The binder covers a patch of β-strands and flanking loops on a Burkholderia outer membrane protein. It is an 88-residue minibinder whose fifth strand pairs with a target strand, while its helix lies across the neighbouring sheet and loops.

Target sequence: MRMPIIPTFLLALASVSANAATSITIDARQNCIQGALNPNSPYGAPATFQLAPGRYVMSLSSDSMSCSGGNVTPGCLIDGVIVQGGWGNARWGVSVRQQPIVVDVGGSGNANLWAYTSDDVCSDNSGQATLLIQQAN

Starting binder: GVVITLKPEGDEIVAKVKDDNGDPVKDITVEIKTNPDDTVTFTVTTDEGEIPTLSLPKHGISLRRKALIFQDFLRLNGYPNIRIIAQN

Structure prediction before any mutation:
Amino acid sequence: MRMPIIPTFLLALASVSANAATSITIDARQNCIQGALNPNSPYGAPATFQLAPGRYVMSLSSDSMSCSGGNVTPGCLIDGVIVQGGWGNARWGVSVRQQPIVVDVGGSGNANLWAYTSDDVCSDNSGQATLLIQQAN
Amino acid sequence: GVVITLKPEGDEIVAKVKDDNGDPVKDITVEIKTNPDDTVTFTVTTDEGEIPTLSLPKHGISLRRKALIFQDFLRLNGYPNIRIIAQN
């Protein structure tokens, strides 16, 4: 007597163009903006980078960012960063987490972008994540 | 200064904009849109034009943390005197 075969779900694999990828390390302390309750005492600064106008896929990987002493349980894992760009028509901010998202960068030249986390208290954060940025097409 | 209060109303988040005296502020409008992809978009408009749009996950981030992120986002875009308060 044979057990029933579980139907295999076929994933359609879309071909992804092998564009140059940029990886940016985001540090849970150094790139943490602390100022919501104390605007005169910022703790860190955004990580900065440039992108030409275009369409990108962004995701967060290798995330070990912790709100306290390496604790990465669900209540303390910092599972996303804010990426914010541009001026004029390219002014925007998005949350980038593990699930990839499409980000369109506008403007007429290289945009200066920031990546950061926000917290009430940054000083006991630890760990890092990789912001992976791949140009689409 | 300007104080923006965020509160949940049903499945939406609404914003009220007042000055430090609690009076209405006419030159700043905040729109909050809940999107089908489970994100929330914050758009700020002034008399001088459009200010940055911020998109955050609808779930997995408390309203208080959304307010914190929104305040920092505005500060980094040149609006350091806007406070964002979460009200349950």

All structures and binding effects here are predicted by computer, and none is measured at the bench. Each mutant is compared with the reference, the best design so far.

## Mutant 1: Asn77→Gln

Asn77→Gln leaves predicted affinity about the same. On the helix, Asn77 only grazes target Gln84 and Arg91. Glutamine hydrogen-bonds to the backbone of target Gly85, but binder Arg65 loses its salt bridge to target Asp119. The start remains the reference.

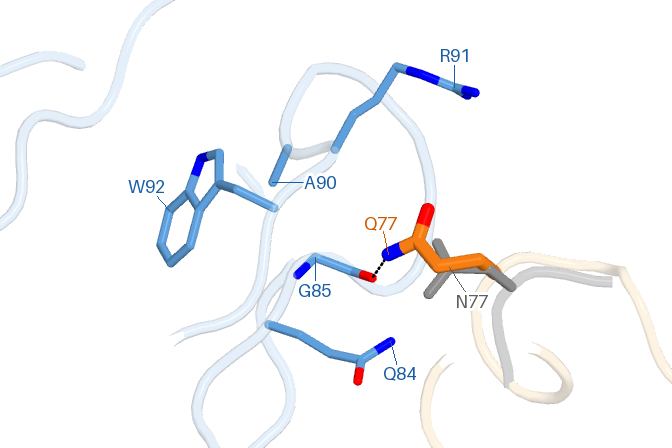
Asn77→Gln, with the old side chain gray, the new one orange, and target residues including Gln84, Gly85 and Arg91 blue. In every panel, a dashed line is a polar contact in that particular model; the text counts only contacts that most of the models share.

## Mutant 2: Ser55→Thr/Leu76→Arg

Ser55→Thr/Leu76→Arg is far less likely to bind, by the model, and has no reliable placement. In the reference, Ser55 pairs with the target strand and helix residue Leu76 rests against target Pro46, Trp114 and Tyr116. That nonpolar patch probably accommodates a charge poorly.

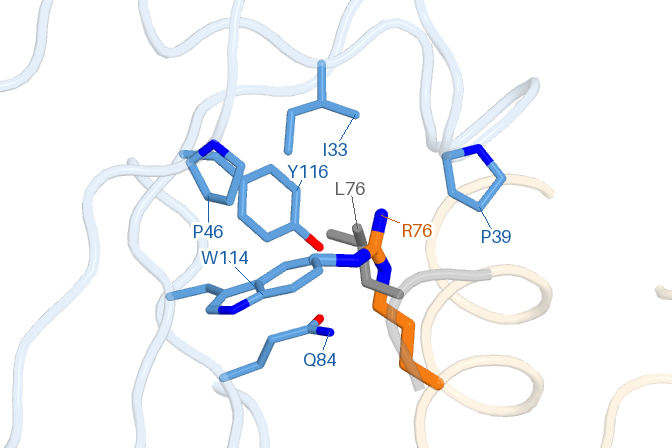
Leu76→Arg beside target Pro46, Trp114 and Tyr116.

## Mutant 3: Ser55→Thr

With Ser55→Thr alone, predicted affinity increases sharply, and this becomes the reference. The backbone hydrogen bonds to target Gly93 and Ser95 persist and binder Arg65 loses its salt bridge, so contacts do not explain the gain. β-branched threonine may steady the strand. The result also implicates Leu76→Arg in mutant 2.

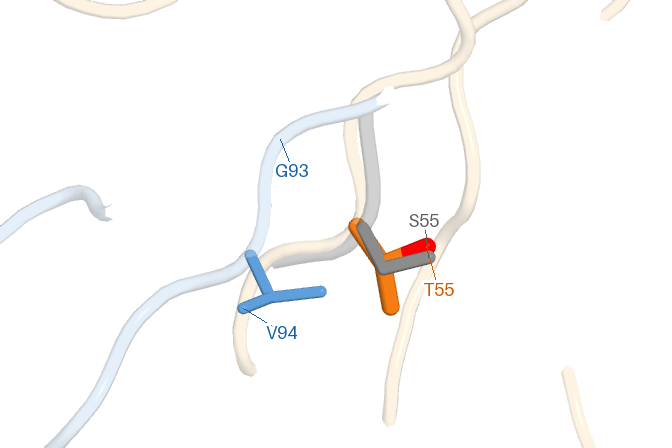
Ser55→Thr beside target Gly93 and Val94.

## Mutant 4: Asp72→Ile/Phe73→Met

Asp72→Ile/Phe73→Met underperforms badly in silico, leaving the pose uncertain. In the reference helix, Asp72 touches target Ile33 and hydrogen-bonds to target Ser118, while Phe73 covers target Gln84, Trp92 and Gly93. Losing the ring may be costly, but neither mutation is isolated.

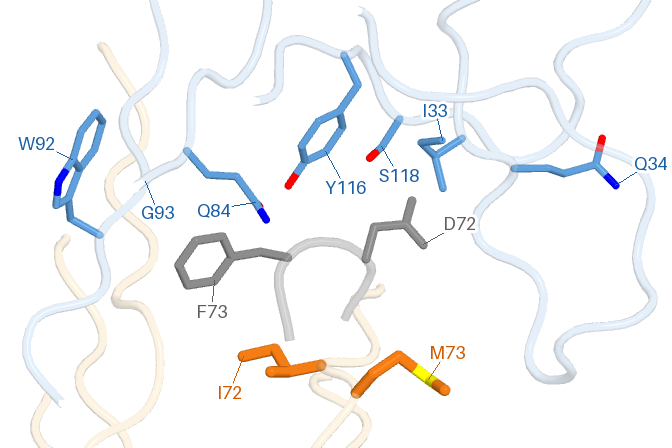
Asp72→Ile/Phe73→Met overlaid on the reference pose, with target Ile33, Gln84, Trp92 and Ser118.

## Mutant 5: Leu54→Ala

Leu54→Ala decreases predicted affinity steeply, and the model cannot place the binder with confidence. Strand residue Leu54 lies over target Gly93. Glycine leaves room above the sheet that leucine can plausibly fill and alanine cannot.

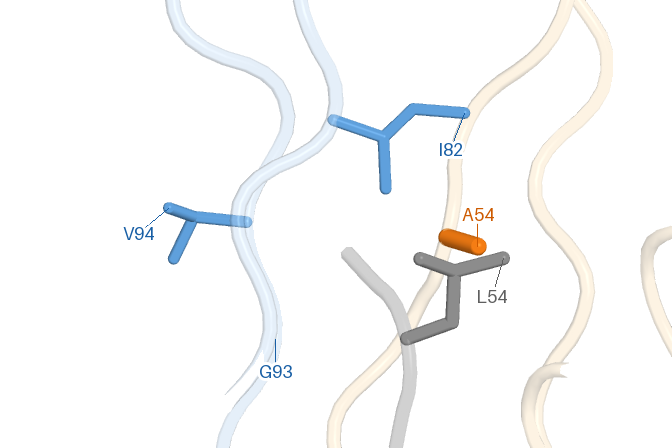
Leu54→Ala near target Ile82, Gly93 and Val94.

## Mutant 6: Arg64→Ile/Asp72→Asn

The helix pair Arg64→Ile/Asp72→Asn is less likely to bind, by the model. Isoleucine gives up the salt bridge to target Asp120 and finds no lasting partner. Asn72 keeps the contacts with target Ile33 and Ser118 and adds a hydrogen bond to the former's backbone. The missing bridge is a plausible but unproven cause.

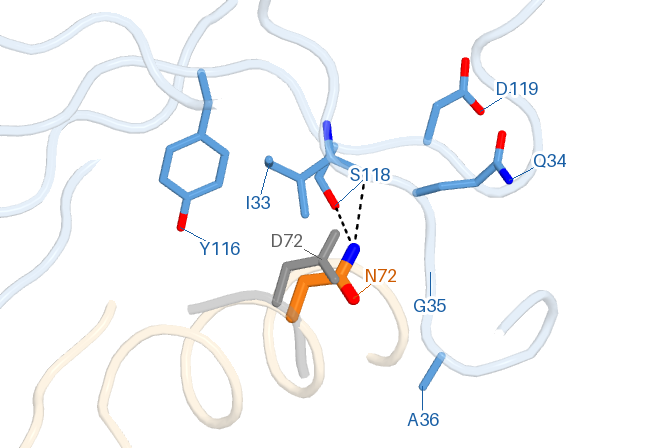
Asp72→Asn near target Ile33 and Ser118.

## Mutant 7: Asp72→Val

Asp72→Val performs on a par with the reference in silico and is not kept. Valine trades the hydrogen bond to target Ser118 for packing against target Ile33, Tyr116 and Ser118. A charge therefore seems dispensable here.

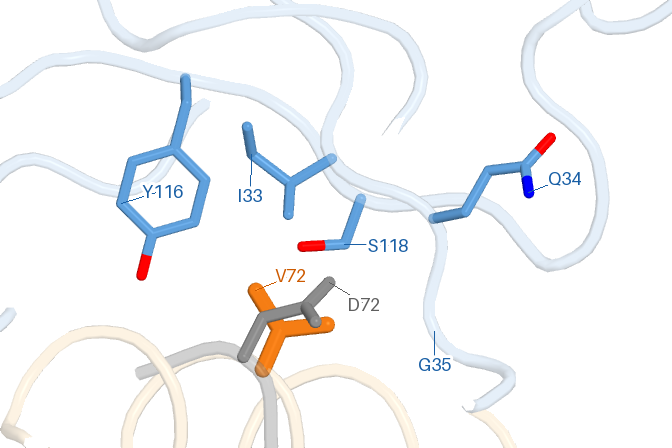
Asp72→Val among target Ile33, Tyr116 and Ser118.

## Mutant 8: Leu54→Thr/Leu76→Ile

With Leu54→Thr/Leu76→Ile, predicted affinity decreases greatly and no dependable pose emerges. β-branched residues replace the leucines over target Gly93 and against target Trp114 and Tyr116. Either may fit poorly, and their effects cannot be separated.

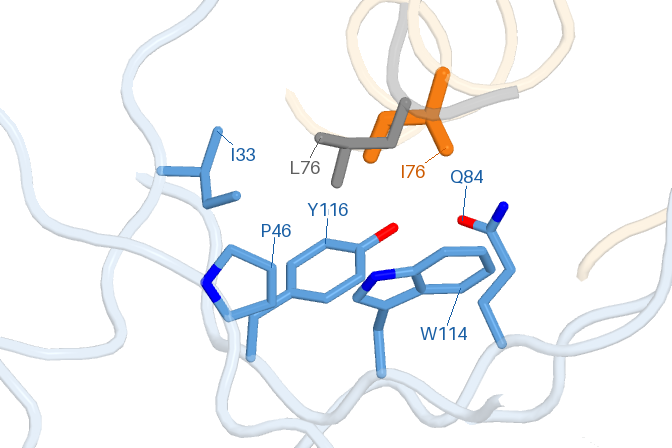
Leu76→Ile beside target Pro46, Trp114 and Tyr116.

## Mutant 9: Leu68→Ala/Phe73→Gly

The model rates Leu68→Ala/Phe73→Gly much less likely to bind and settles on no clear complex. The mutations shorten the side chain touching target Gly35 and remove the ring beside target Trp92. Glycine may also loosen the helix, though neither mutation is tested alone.

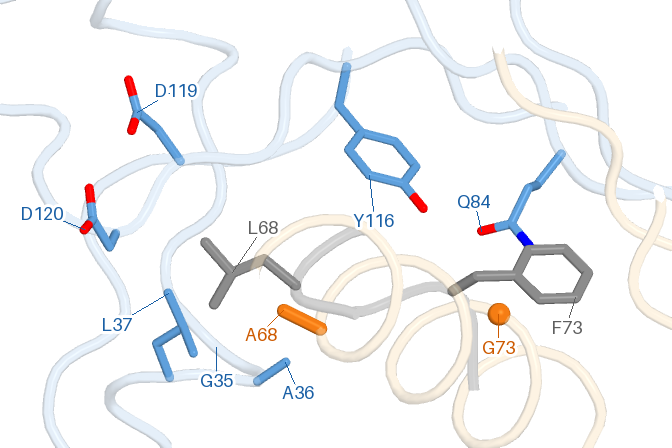
Leu68→Ala/Phe73→Gly with target Gly35, Gln84 and Tyr116.

## Mutant 10: Glu50→Asp

Glu50→Asp outperforms the reference in silico and replaces it. On the strand, glutamate hardly reaches target Asn89, whereas the shorter aspartate sits against it. Binder Ile51 gains a backbone hydrogen bond with that asparagine, and binder Asn77 bonds to target Gln84. Longer strand pairing may explain the gain.

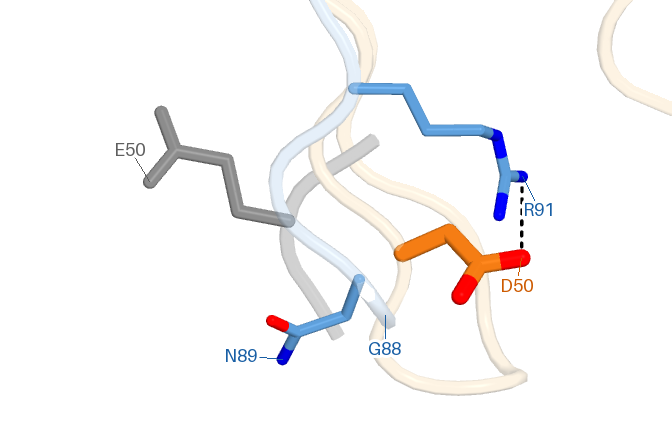
Glu50→Asp near target Gly88, Asn89 and Arg91.

## Mutant 11: Leu68→Gln

Leu68→Gln decreases predicted affinity. Leucine touches target Ala36 and Asp120, while glutamine contacts target Asp119 and hydrogen-bonds to target Asp120. Binder Gln71 also lets go of target Ala36, so the new bond may not repay the lost hold on that loop.

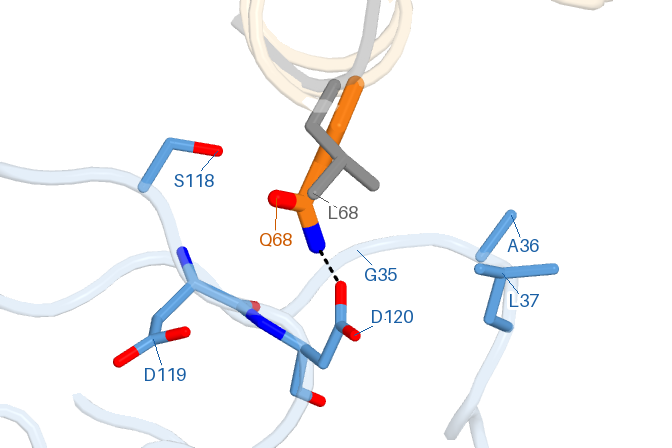
Leu68→Gln with target Ala36, Asp119 and Asp120.

## Mutant 12: Leu76→Val

Leu76→Val underperforms by a wide margin in silico. Valine keeps target Trp114 and picks up target Ile33 but loses target Tyr116, and the binder strand's contacts with target Asn89 disappear. Hydrophobicity alone appears insufficient without leucine's reach and shape.

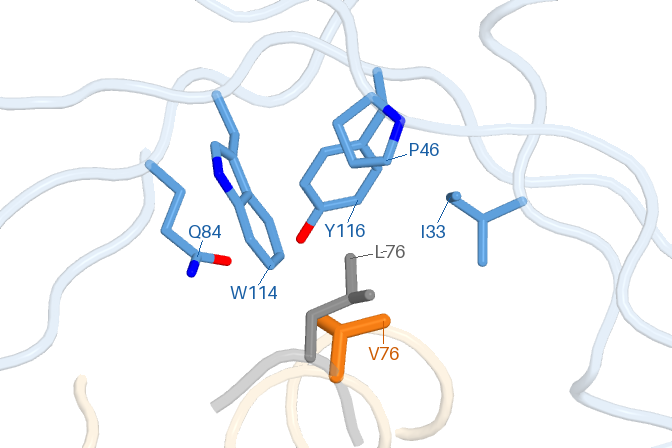
Leu76→Val beside target Ile33, Trp114 and Tyr116.

## Mutant 13: Pro57→Trp

Pro57→Trp is about as likely to bind as the reference, by the model. Tryptophan retains this strand position's contacts with target Ser95 and Arg97, adds a backbone hydrogen bond to the serine and reaches target Gly80. The extra contacts bring no evident benefit, and proline stays.

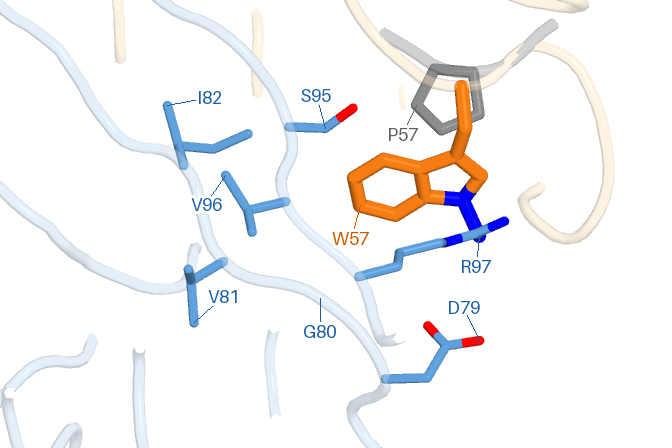
Pro57→Trp near target Gly80, Ser95 and Arg97.

## Mutant 14: Thr55→Trp

After Thr55→Trp, predicted affinity decreases. Backbone pairing survives and the ring reaches target Ile6, Pro7 and Val94, but target Ala36 loses its packing with binder Leu68 and its hydrogen bond with binder Gln71. Bulk on the strand may shift the helix.

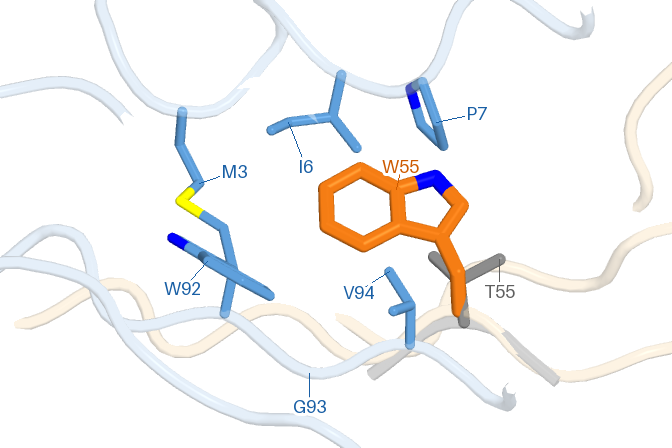
Thr55→Trp with target Ile6, Pro7 and Val94.

## Mutant 15: Leu76→Met/Asn77→Gln

Leu76→Met/Asn77→Gln strongly underperforms in silico. Methionine touches target Pro46 and Trp114 but loses target Tyr116, and glutamine drops the hydrogen bond to target Gln84. Asn77→Gln is neutral in mutant 1, which casts suspicion on methionine, although that earlier reference lacks this bond.

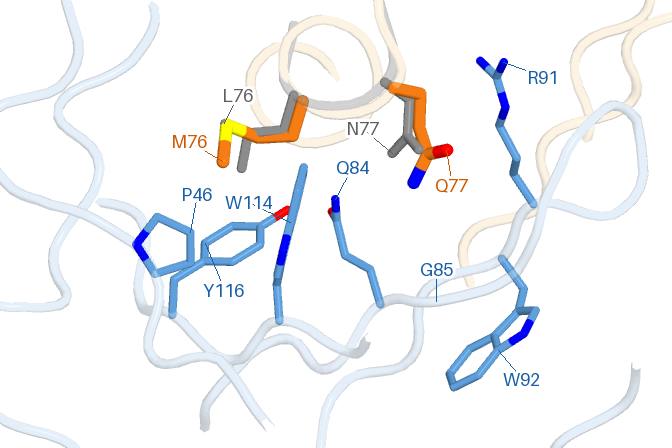
Leu76→Met/Asn77→Gln among target Gln84, Arg91, Trp114 and Tyr116.

## Mutant 16: Pro52→Leu/Gln71→Thr

Pro52→Leu/Gln71→Thr increases predicted affinity, and both mutations enter the reference. Leu52 lies against target Arg91, which proline only brushes, and binder Ile51 gains a backbone hydrogen bond with that arginine. Thr71 still touches target Ala36 without glutamine's hydrogen bond, while binder Asp72 gains one to the backbone of target Gly35. Removing proline may regularize the strand, but the credit belongs to the pair.

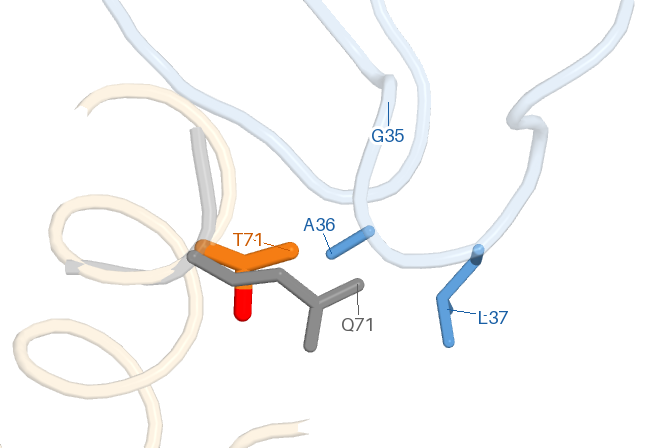
Gln71→Thr beside target Gly35, Ala36 and Leu37.

## Mutant 17: Leu54→Phe

Leu54→Phe is less likely to bind, by the model. The ring extends beyond target Gly93 to target Ile82 and Val94, but binder Pro57 loses target Ser95, binder Ile69 loses target Ser118, and binder Arg65 loses its salt bridge. Phenylalanine may overfill the space.

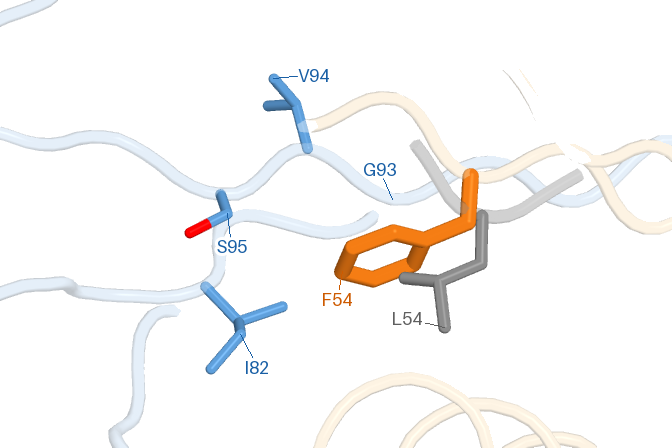
Leu54→Phe near target Ile82, Gly93 and Val94.

## Mutant 18: Leu68→Thr

With Leu68→Thr, predicted affinity holds roughly steady, so leucine stays. Leucine rests against target Asp119 and Asp120. Threonine touches target Ala36 and Asp119 and hydrogen-bonds to target Ser118 and Asp120. Unlike glutamine in mutant 11, it engages both loops, which may be why it is tolerated.

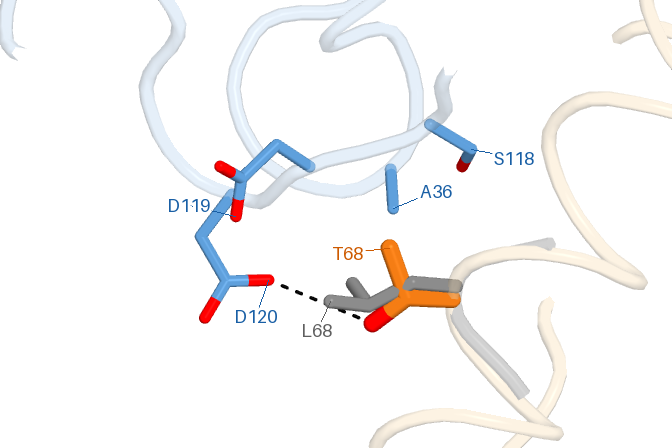
Leu68→Thr with target Ala36, Ser118, Asp119 and Asp120.

## Mutant 19: Leu54→Gln/Arg65→His

Leu54→Gln/Arg65→His underperforms the reference in silico. Gln54 still covers target Gly93, now with a polar side chain. On the helix, His65 keeps the hydrogen bond to the backbone of target Ser118 but forfeits the salt bridge to target Asp119. Either change could be responsible.

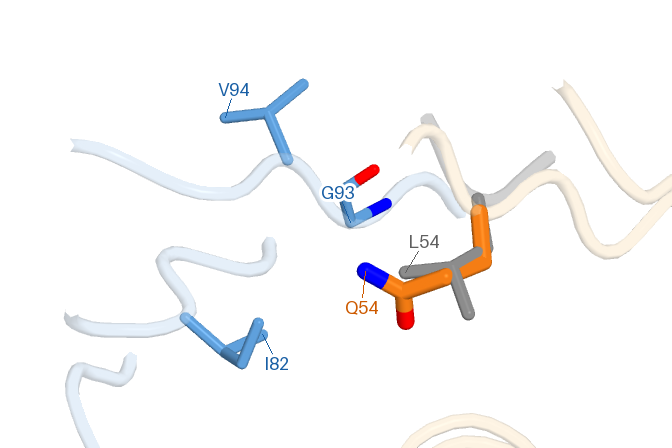
Leu54→Gln near target Ile82, Gly93 and Val94.

## The final reference

The best design overall is mutant 16, carrying Glu50→Asp/Pro52→Leu/Ser55→Thr/Gln71→Thr. It far outperforms the start in silico, and its interface is predicted with confidence.

Final binder: GVVITLKPEGDEIVAKVKDDNGDPVKDITVEIKTNPDDTVTFTVTTDEGDILTLTLPKHGISLRRKALIFTDFLRLNGYPNIRIIAQN

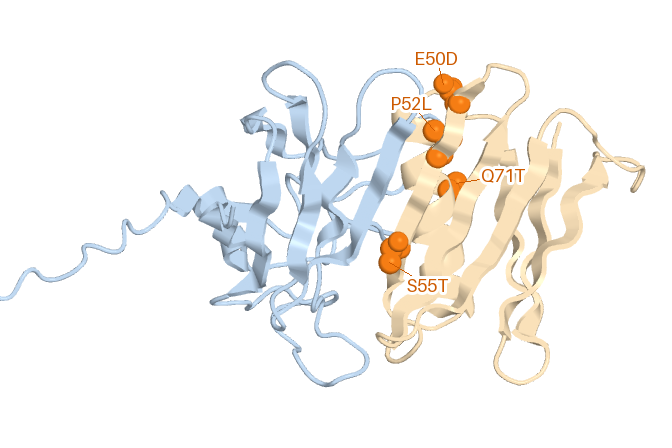
The final complex, with the target pale blue, the binder pale orange and side chains that differ from the start as orange spheres.

## What the target wants

The predictions favor a binder strand whose backbone, at positions 51, 53 and 55, pairs with the target from Asn89 to Ser95. On that strand they prefer aspartate at 50, leucine at 54 over target Gly93, and threonine at 55. Binder Leu52 is favored jointly with Thr71 on the helix.

Along the helix, they favor Leu76 against target Trp114 and Tyr116. They also support keeping binder Phe73 beside target Trp92, and binder Arg64 and Arg65 opposite target Asp120 and Asp119, though only double mutants test these three. Binder positions 57, 68 and 72 tolerate tryptophan, threonine and valine, respectively.

The predictions argue against shrinking or enlarging binder Leu54, putting a shorter or charged residue at 76, or placing tryptophan at 55 or glutamine at 68. Added contacts alone do not raise predicted affinity, and the better guide appears to be whether strand and helix both stay seated.